Redesigning a nanobody against a Dabb family protein from Citrobacter freundii

The target is a Dabb family protein from the bacterium Citrobacter freundii, and the sequence used here may be only one domain of it. The family takes its name from the dimeric alpha/beta barrel fold. The binder is a nanobody, a single antibody domain that reaches its target mainly through three loops, CDR1, CDR2 and CDR3. Both chains are numbered sequentially from their first residue.

Target sequence: MIRHIVFLSLRKEISKRSVECLMRYFEYVANNVEGCMGFEWGENICNEDVRAGYTHCVVISFRSLIAKETYLILDEHQKLSARLRMAASDIAVADIDVSNVI

Starting nanobody: QVQLVESGGGLVQAGGSLRLSCAASGITFKIPSMAWYRQDPGKQRALVARIFDRGKAIYDDSVKGRFTISRDNAKNTVHLQMNSLKPEDTAVYYCNAFSVEMFGEYWGQGTQVTVSS

Computed backbone of the complex, before any changes:
């Protein structure tokens, strides 16, 4: 199972309602892939010095690396990516294979 | 003018069933996601079930196995079959629709569900 982890520094002027709509769109695009096993998001509640300015996090669980790669090439993902770049001043991505986690 | 109208709420004894329906009118765009939310007094609305246009459904853990969400894409309707009802299911239930094209949510006015012991 692959965890696709996206950290977002959403711009301050974006309303909470717009953030919710953005996340509803994000969830929809992810669930267009059969191998999408889960979608979670939340505000970053970390108060440690290493927060690095990220305001929100999205975690998508994919059955396989192939499912994640299918997600990345969707036409709808291209539209989602454009919206994310407009909404966020910074985006960081990590992919982990949790089959190696004890 | 987009309108969501809920129906099918009411009073039912514990162990009983209800079927909620929501009809969307004035829609000229695709609706990727429809859902049912509930609201308890003094609390924020909470997701009960969501269904995507391709038929995949997501449920709150408290209703899994008892409730079934379904939709008719041609009619823009969503239903919630509520079986094995408990007094804890008592709430106002709201229909919700999300549009990518309009980048927004739409809400119904709510329907009361009351489950007596």
């Amino acid at each position: 199972m692959i965890r696709h982890i996206v950290f977002l520094s959403l711009r301050k002027e974006i309303s909470k309602r717009s953030v919710e709509c953005l996340m509803r769109y994000f969830e929809y695009v992810a669930n267009n892939v059969e191998g999408c096993m889960g979608f979670e998001w939340g505000e970053n509640i970390c108060n440690e010095d290493v927060r690095a300015g990220y305001t929100h996090c999205v975690v998508i669980s994919f059955r396989s690396l192939i499912a994640k790669e299918t997600y990345l090439i969707l036409d709808e993902h291209q539209k989602l990516s454009a919206r994310l770049r407009m909404a966020a001043s910074d985006i960081a991505v990590a992919d982990i294979d949790v089959s190696n986690v004890i | 003018q987009v309108q969501l109208v809920e129906s099918g709420g009411g009073l039912v004894q514990a162990g009983g069933s209800l079927r909620l329906s929501c009809a969307a009118s004035g829609i000229t765009f695709k609706i990727p996601s429809m859902a049912w939310y509930r609201q308890d007094p003094g609390k924020q609305r909470a997701l009960v079930a969501r269904i995507f246009d391709r038929g995949k459904a997501i449920y709150d853990d408290s209703v899994k196995g008892r409730f079934t969400i379904s939709r008719d894409n041609a009619k823009n309707t969503v239903h919630l079959q509520m079986n094995s009802l408990k007094p804890e299911d008592t709430a106002v239930y709201y229909c919700n629709a999300f549009s990518v094209e309009m980048f927004g949510e739409y809400w119904g006015q709510g329907t009361q569900v009351t489950v007596s012991s």

The site lies mostly on helices, with a contribution from a loop at V33, E34 and C36. It is rich in charge, with R17, R24 and R83 on one side of the ledger and E20 and E27 on the other, but it also offers the aromatic rings of Y25 and Y28 and the less polar C21 and L22. In the starting model, CDR1 and CDR2 met Y28 and its surroundings, while CDR3 lay across C21, R24 and Y25. Every structure and every verdict below is a prediction model's view of the interface, not a laboratory result.

The first candidate carried I58K, in CDR2. The incumbent's I58 made only light contact with the target's E27. Bearing this substitution, the binder was predicted to bind the target far less strongly, so the incumbent stayed. The model could not settle on a position for K58, so the contacts explain little. A charged chain may simply be a poor replacement for a hydrophobic one here.

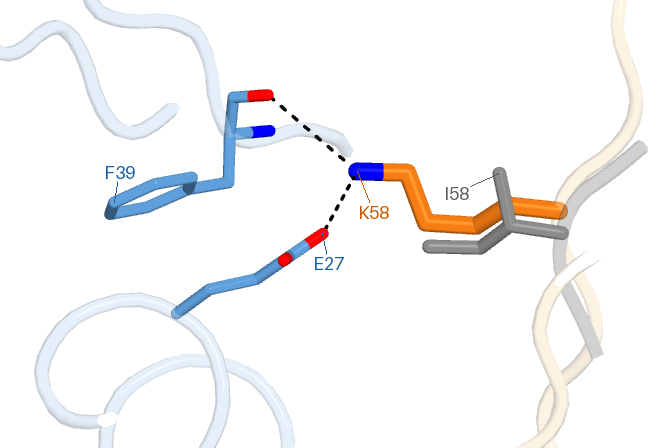
Close-up of I58K, with the old side chain in gray, the new one in orange and the target's E27 and F39 in blue. Throughout, dashed lines are the polar contacts of just the one model drawn; some don't hold up in repeat predictions, and the text doesn't count them.

Next came S33T, in CDR1, where S33 hydrogen-bonded to the target's R24. The binding outlook for S33T was likely neutral, and the incumbent was kept. T33 made only slight contact with R24 and Y28, and the hydrogen bond was gone. The binder's V100 now lay against Y28, which may have offset that loss.

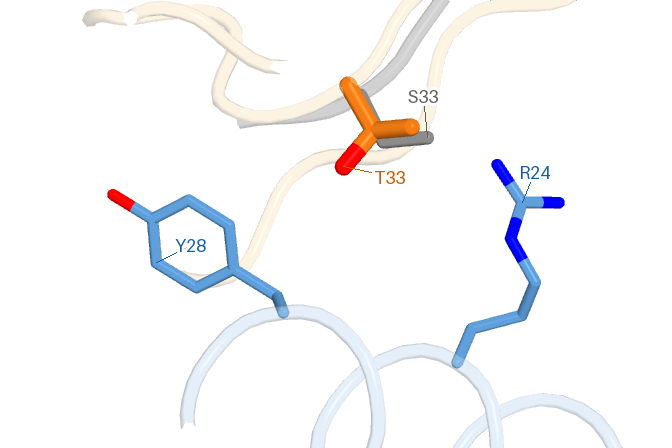
Close-up of S33T, with the target's R24 and Y28.

The next change was R54N, in CDR2. R54 had done little more than graze the target's N32. The predicted interface for R54N was likely better than that of the incumbent, and the change was carried forward. N54 hydrogen-bonded to the backbone of N31, and V100 also came to rest on Y28. A short, neutral, polar side chain probably suits this spot better than a long charged one that had found no partner.

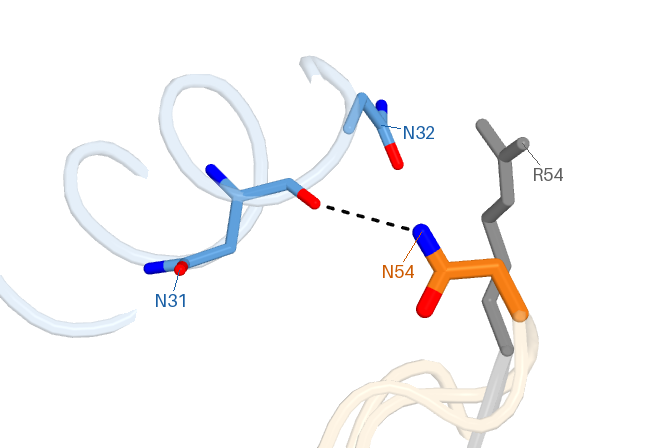
Close-up of R54N, with the target's N31 and N32.

D53M followed, one position earlier in CDR2. D53 both hydrogen-bonded to the target's Y28 and lay against it. The D53M variant was predicted to show much weaker binding than the incumbent, which therefore stood. M53 held no lasting contact with the target, and the binder's E105 no longer sat close to E20. The likeliest cost is the lost hydrogen bond to Y28, which methionine's nonpolar side chain cannot replace.

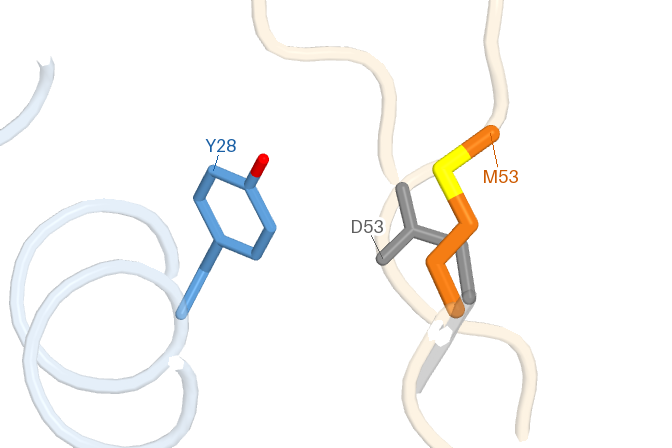
Close-up of D53M, with the target's Y28.

I58K was then tried again, this time alongside N54. I58 now lightly touched both E27 and N31. With K58 in place, engagement with the target was expected to be badly impaired, and the change was dropped. Here the lysine did form a salt bridge with E27. That pairing evidently did not make up for the change, perhaps because the position favors a hydrophobic side chain.

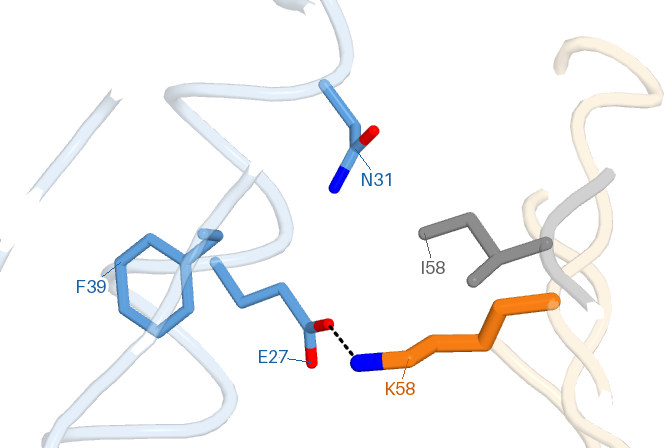
Close-up of I58K in the later background, with the target's E27, N31 and F39.

The next candidate, F98I, altered CDR3. F98 lay against the target's C21, R24 and Y25. Bearing F98I, the binder was predicted to bind far less strongly, and the incumbent remained. The model gave no dependable placement for I98, so its new contacts cannot be read. Isoleucine is smaller and lacks an aromatic ring, which probably leaves this central patch poorly covered.

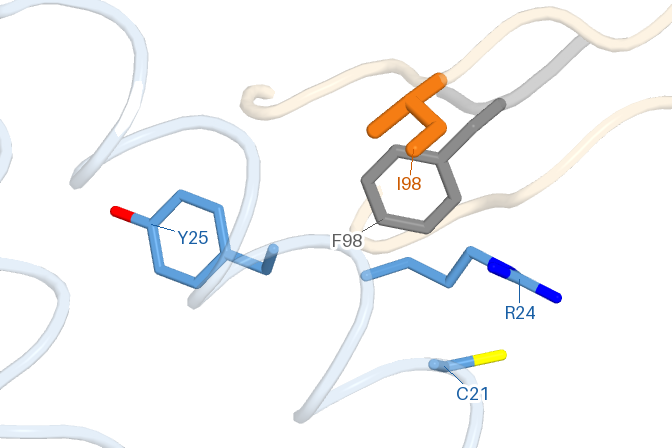
Close-up of F98I, with the target's C21, R24 and Y25.

S33P returned to CDR1, where S33 still hydrogen-bonded to R24. The binding outlook for S33P was likely negative, and it was not adopted. P33 rested on Y28, but its neighbor P32 and the CDR2 residue D53 both lost their packing against that same tyrosine. Losing the bond to R24 is unlikely to be the whole story, since S33T lost it too at little predicted cost. The disturbed contacts around Y28 are a likelier cause.

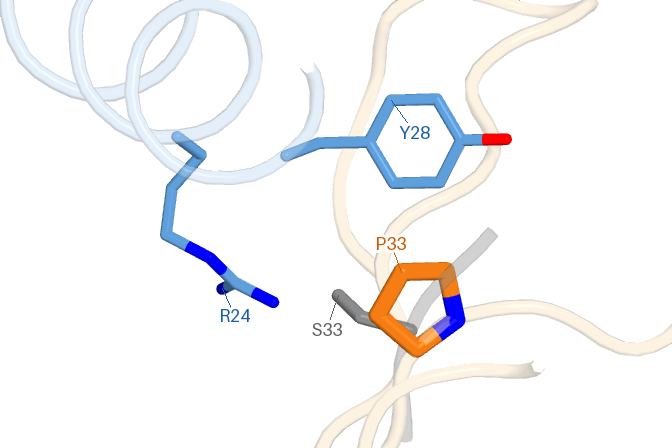
Close-up of S33P, with the target's R24 and Y28.

F103L came next, in CDR3. F103 covered the target's C21, L22, Y25 and R83. The predicted interface for F103L was likely worse than that of the incumbent, which was retained. L103 kept only its contact with R83, and E105 no longer sat near E20. Leucine is smaller than phenylalanine and not aromatic, so it probably covers too little of this surface.

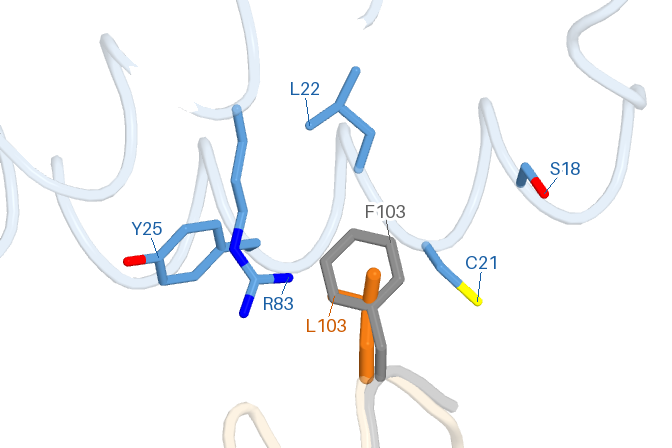
Close-up of F103L, with the target's S18, C21, L22, Y25 and R83.

D53N revisited the CDR2 aspartate that hydrogen-bonded to Y28 and lay against it. The D53N variant was predicted to show weaker binding than the incumbent, and it was set aside. N53 made only passing contact with Y28 and N32. Asparagine is close to aspartate in size but carries no charge, so the negative charge probably matters to the partnership with Y28.

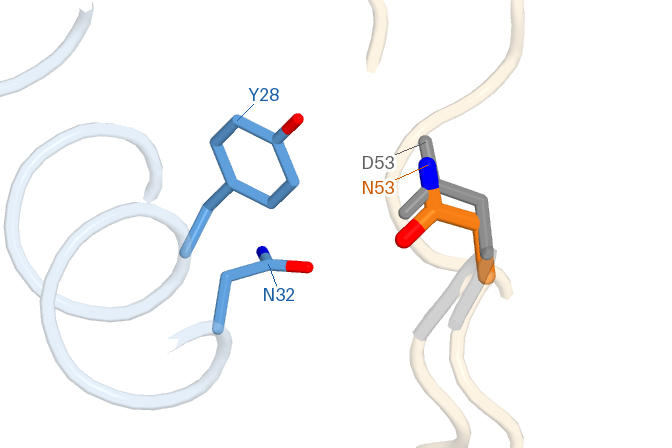
Close-up of D53N, with the target's Y28 and N32.

I58R placed arginine where I58 lightly touched E27 and N31. With R58 in place, engagement with the target was expected to be severely impaired, and the incumbent held. R58 hydrogen-bonded to N31 and lay against G38, yet D53 lost both its hydrogen bond to Y28 and its packing there. The large charged side chain probably gained its own contacts at the expense of better ones nearby.

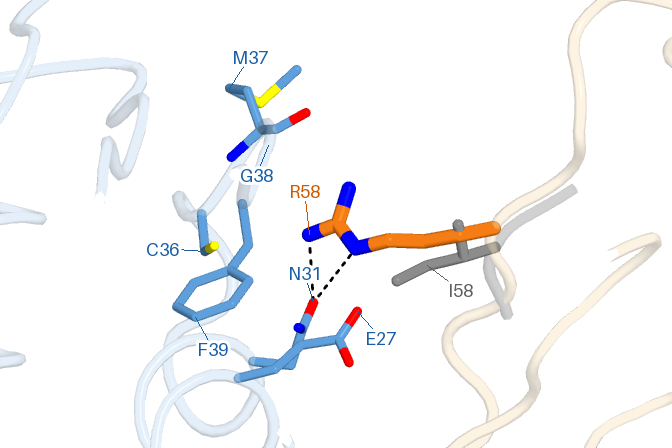
Close-up of I58R, with the target's E27, N31, C36, M37, G38 and F39.

G104D gave a side chain to a CDR3 glycine that had made only slight contact with the target's C21. Bearing G104D, the binder was predicted to bind the target more strongly, and the change joined the incumbent. D104 formed a salt bridge with R17. Opposite charges attract, and the glycine had offered nothing to pair with that arginine, so this is the likely source of the gain.

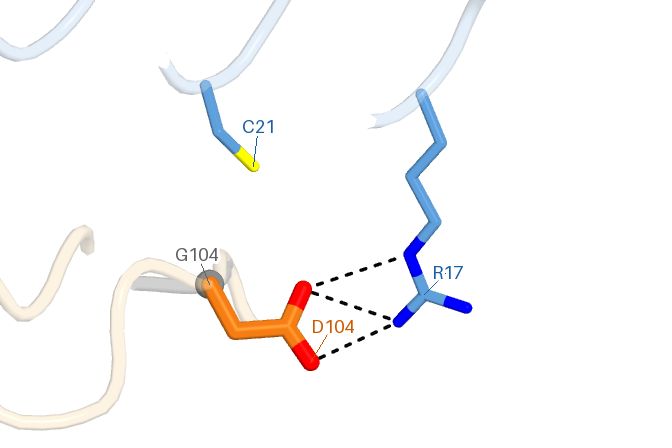
Close-up of G104D, with the target's R17 and C21.

P32N altered CDR1, where P32 lay against Y28. The binding outlook for P32N was likely positive, and the change was carried forward. N32 kept the packing against Y28 and added a hydrogen bond to it. S33 and the CDR3 residue N96 both lost their hydrogen bonds to R24. The new polar contact with Y28 probably outweighed those losses.

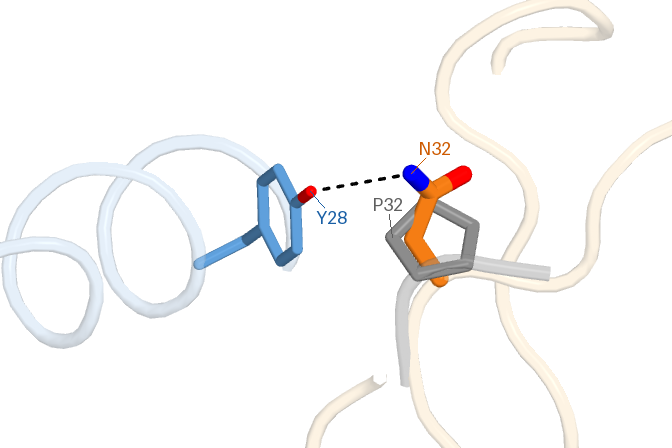
Close-up of P32N, with the target's Y28.

V100W enlarged a CDR3 valine that rested on the target's Y25 and Y28. The predicted interface for V100W was likely far worse than that of the incumbent, which was kept. W100 still met Y25 and now reached R83, but it lost Y28. N96 regained its hydrogen bond to R24, while F103 exchanged Y25 for S18. Tryptophan is much larger than valine, and its bulk probably upset the fit of CDR3.

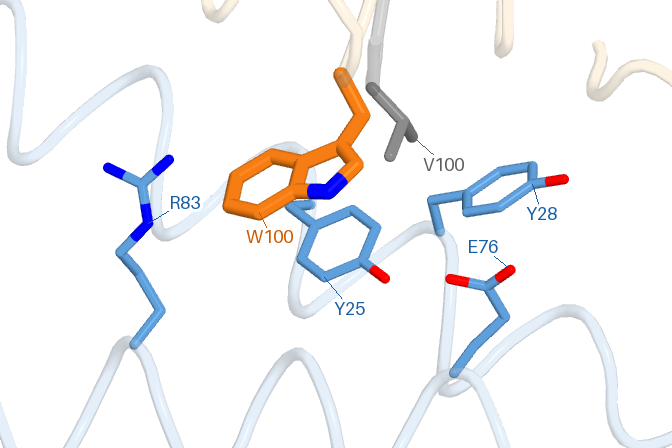
Close-up of V100W, with the target's Y25, Y28, E76 and R83.

F52Y added a hydroxyl group to a CDR2 phenylalanine that lay against E27, Y28 and N31. The F52Y variant was predicted to show weaker binding than the incumbent, and it was not adopted. Y52 hydrogen-bonded to E27 and N31 and still rested on Y28 and N31. The contacts do not explain the decline. One possibility is that the added polar group is unwelcome in this setting.

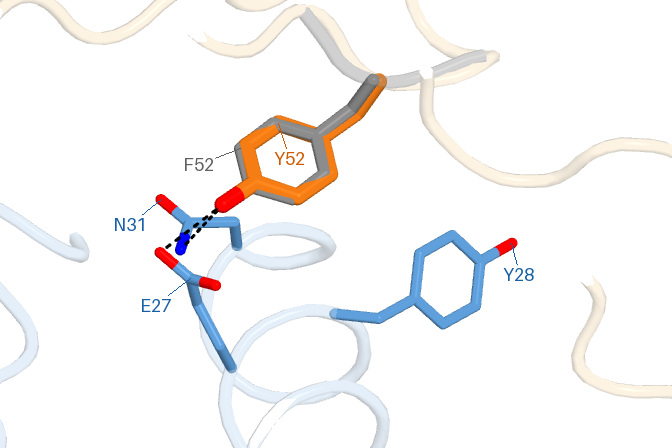
Close-up of F52Y, with the target's E27, Y28 and N31.

K56F replaced a CDR2 lysine that hydrogen-bonded to N31 and to the backbone of C36, and also lay against N31. With F56 in place, engagement with the target was expected to be greatly impaired, so the lysine stayed. F56 kept only the packing against N31, and N54 lost its hydrogen bond to that residue's backbone. Phenylalanine's side chain cannot form the hydrogen bonds that lysine made, which probably accounts for much of the loss.

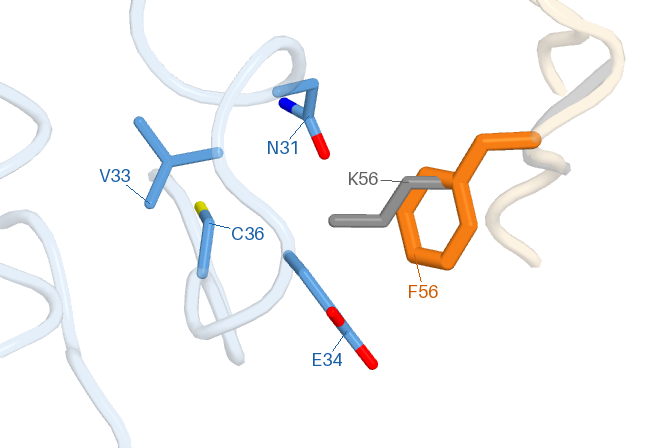
Close-up of K56F, with the target's N31, V33, E34 and C36.

F98I was then tested again, now alongside N32, N54 and D104. F98 still covered C21, R24 and Y25. Bearing F98I, the binder was once more predicted to bind far less strongly, and the incumbent was unchanged. I98 again had no reliable placement. The repeat supports the earlier inference that this patch needs the larger aromatic side chain.

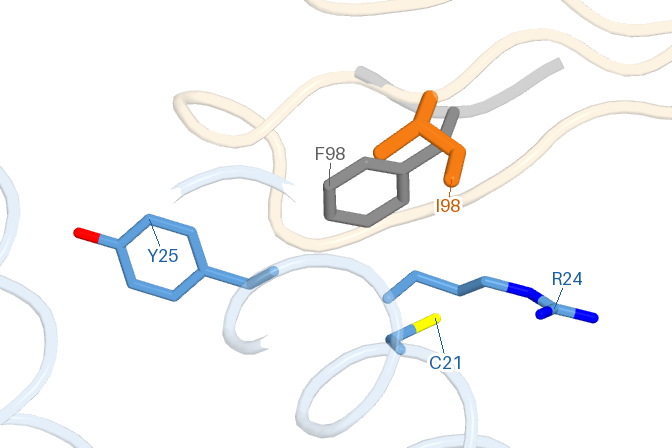
Close-up of F98I in the later background, with the target's C21, R24 and Y25.

The best design overall was therefore the starting nanobody with R54N + G104D + P32N. It was predicted to bind far better than the start, with a confidently modelled interface.

Final design: QVQLVESGGGLVQAGGSLRLSCAASGITFKINSMAWYRQDPGKQRALVARIFDNGKAIYDDSVKGRFTISRDNAKNTVHLQMNSLKPEDTAVYYCNAFSVEMFDEYWGQGTQVTVSS

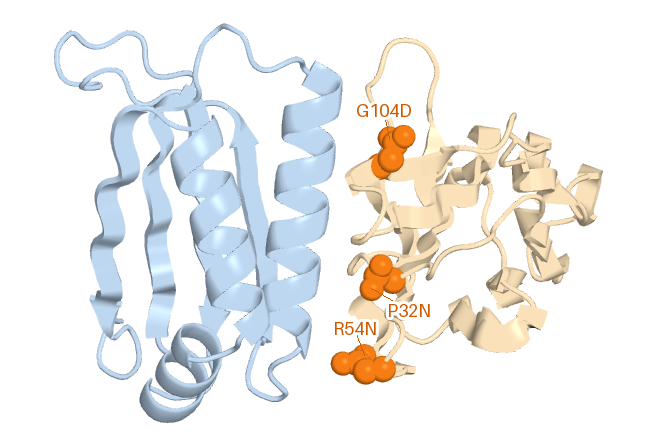
The whole final complex, with the target in pale blue, the binder in pale orange and the side chains that differ from the start as orange spheres.

Taken together, the predictions favor a binder that covers the middle of this site with aromatic side chains and surrounds them with well-matched polar ones. F98 and F103 in CDR3 do the covering around C21 and Y25, and the smaller aliphatic residues tried there were predicted to do worse. F52 appears best left as phenylalanine, while V100 favors a modest hydrophobic side chain over a bulky tryptophan.

Y28 is the main polar anchor. The predictions favor asparagine over proline at position 32, and aspartate at 53, where both the neutral and the nonpolar replacements fared worse. Beside them, K56 is worth keeping for its hydrogen bonds to N31 and C36, and a short polar residue at 54 suits the backbone of N31. At the edge of CDR3, an acidic residue at 104 can pair with R17. Position 33 tolerated threonine but not proline.

The clearest thing to avoid is a long, positively charged side chain at 58. Lysine and arginine were both predicted to be far worse there, even when they found partners on the target. A new salt bridge or hydrogen bond helps only if the surrounding contacts survive and the position suits the side chain. R50, which pairs with E27, and E105, which sits near both R17 and E20, were never varied, so their importance remains untested.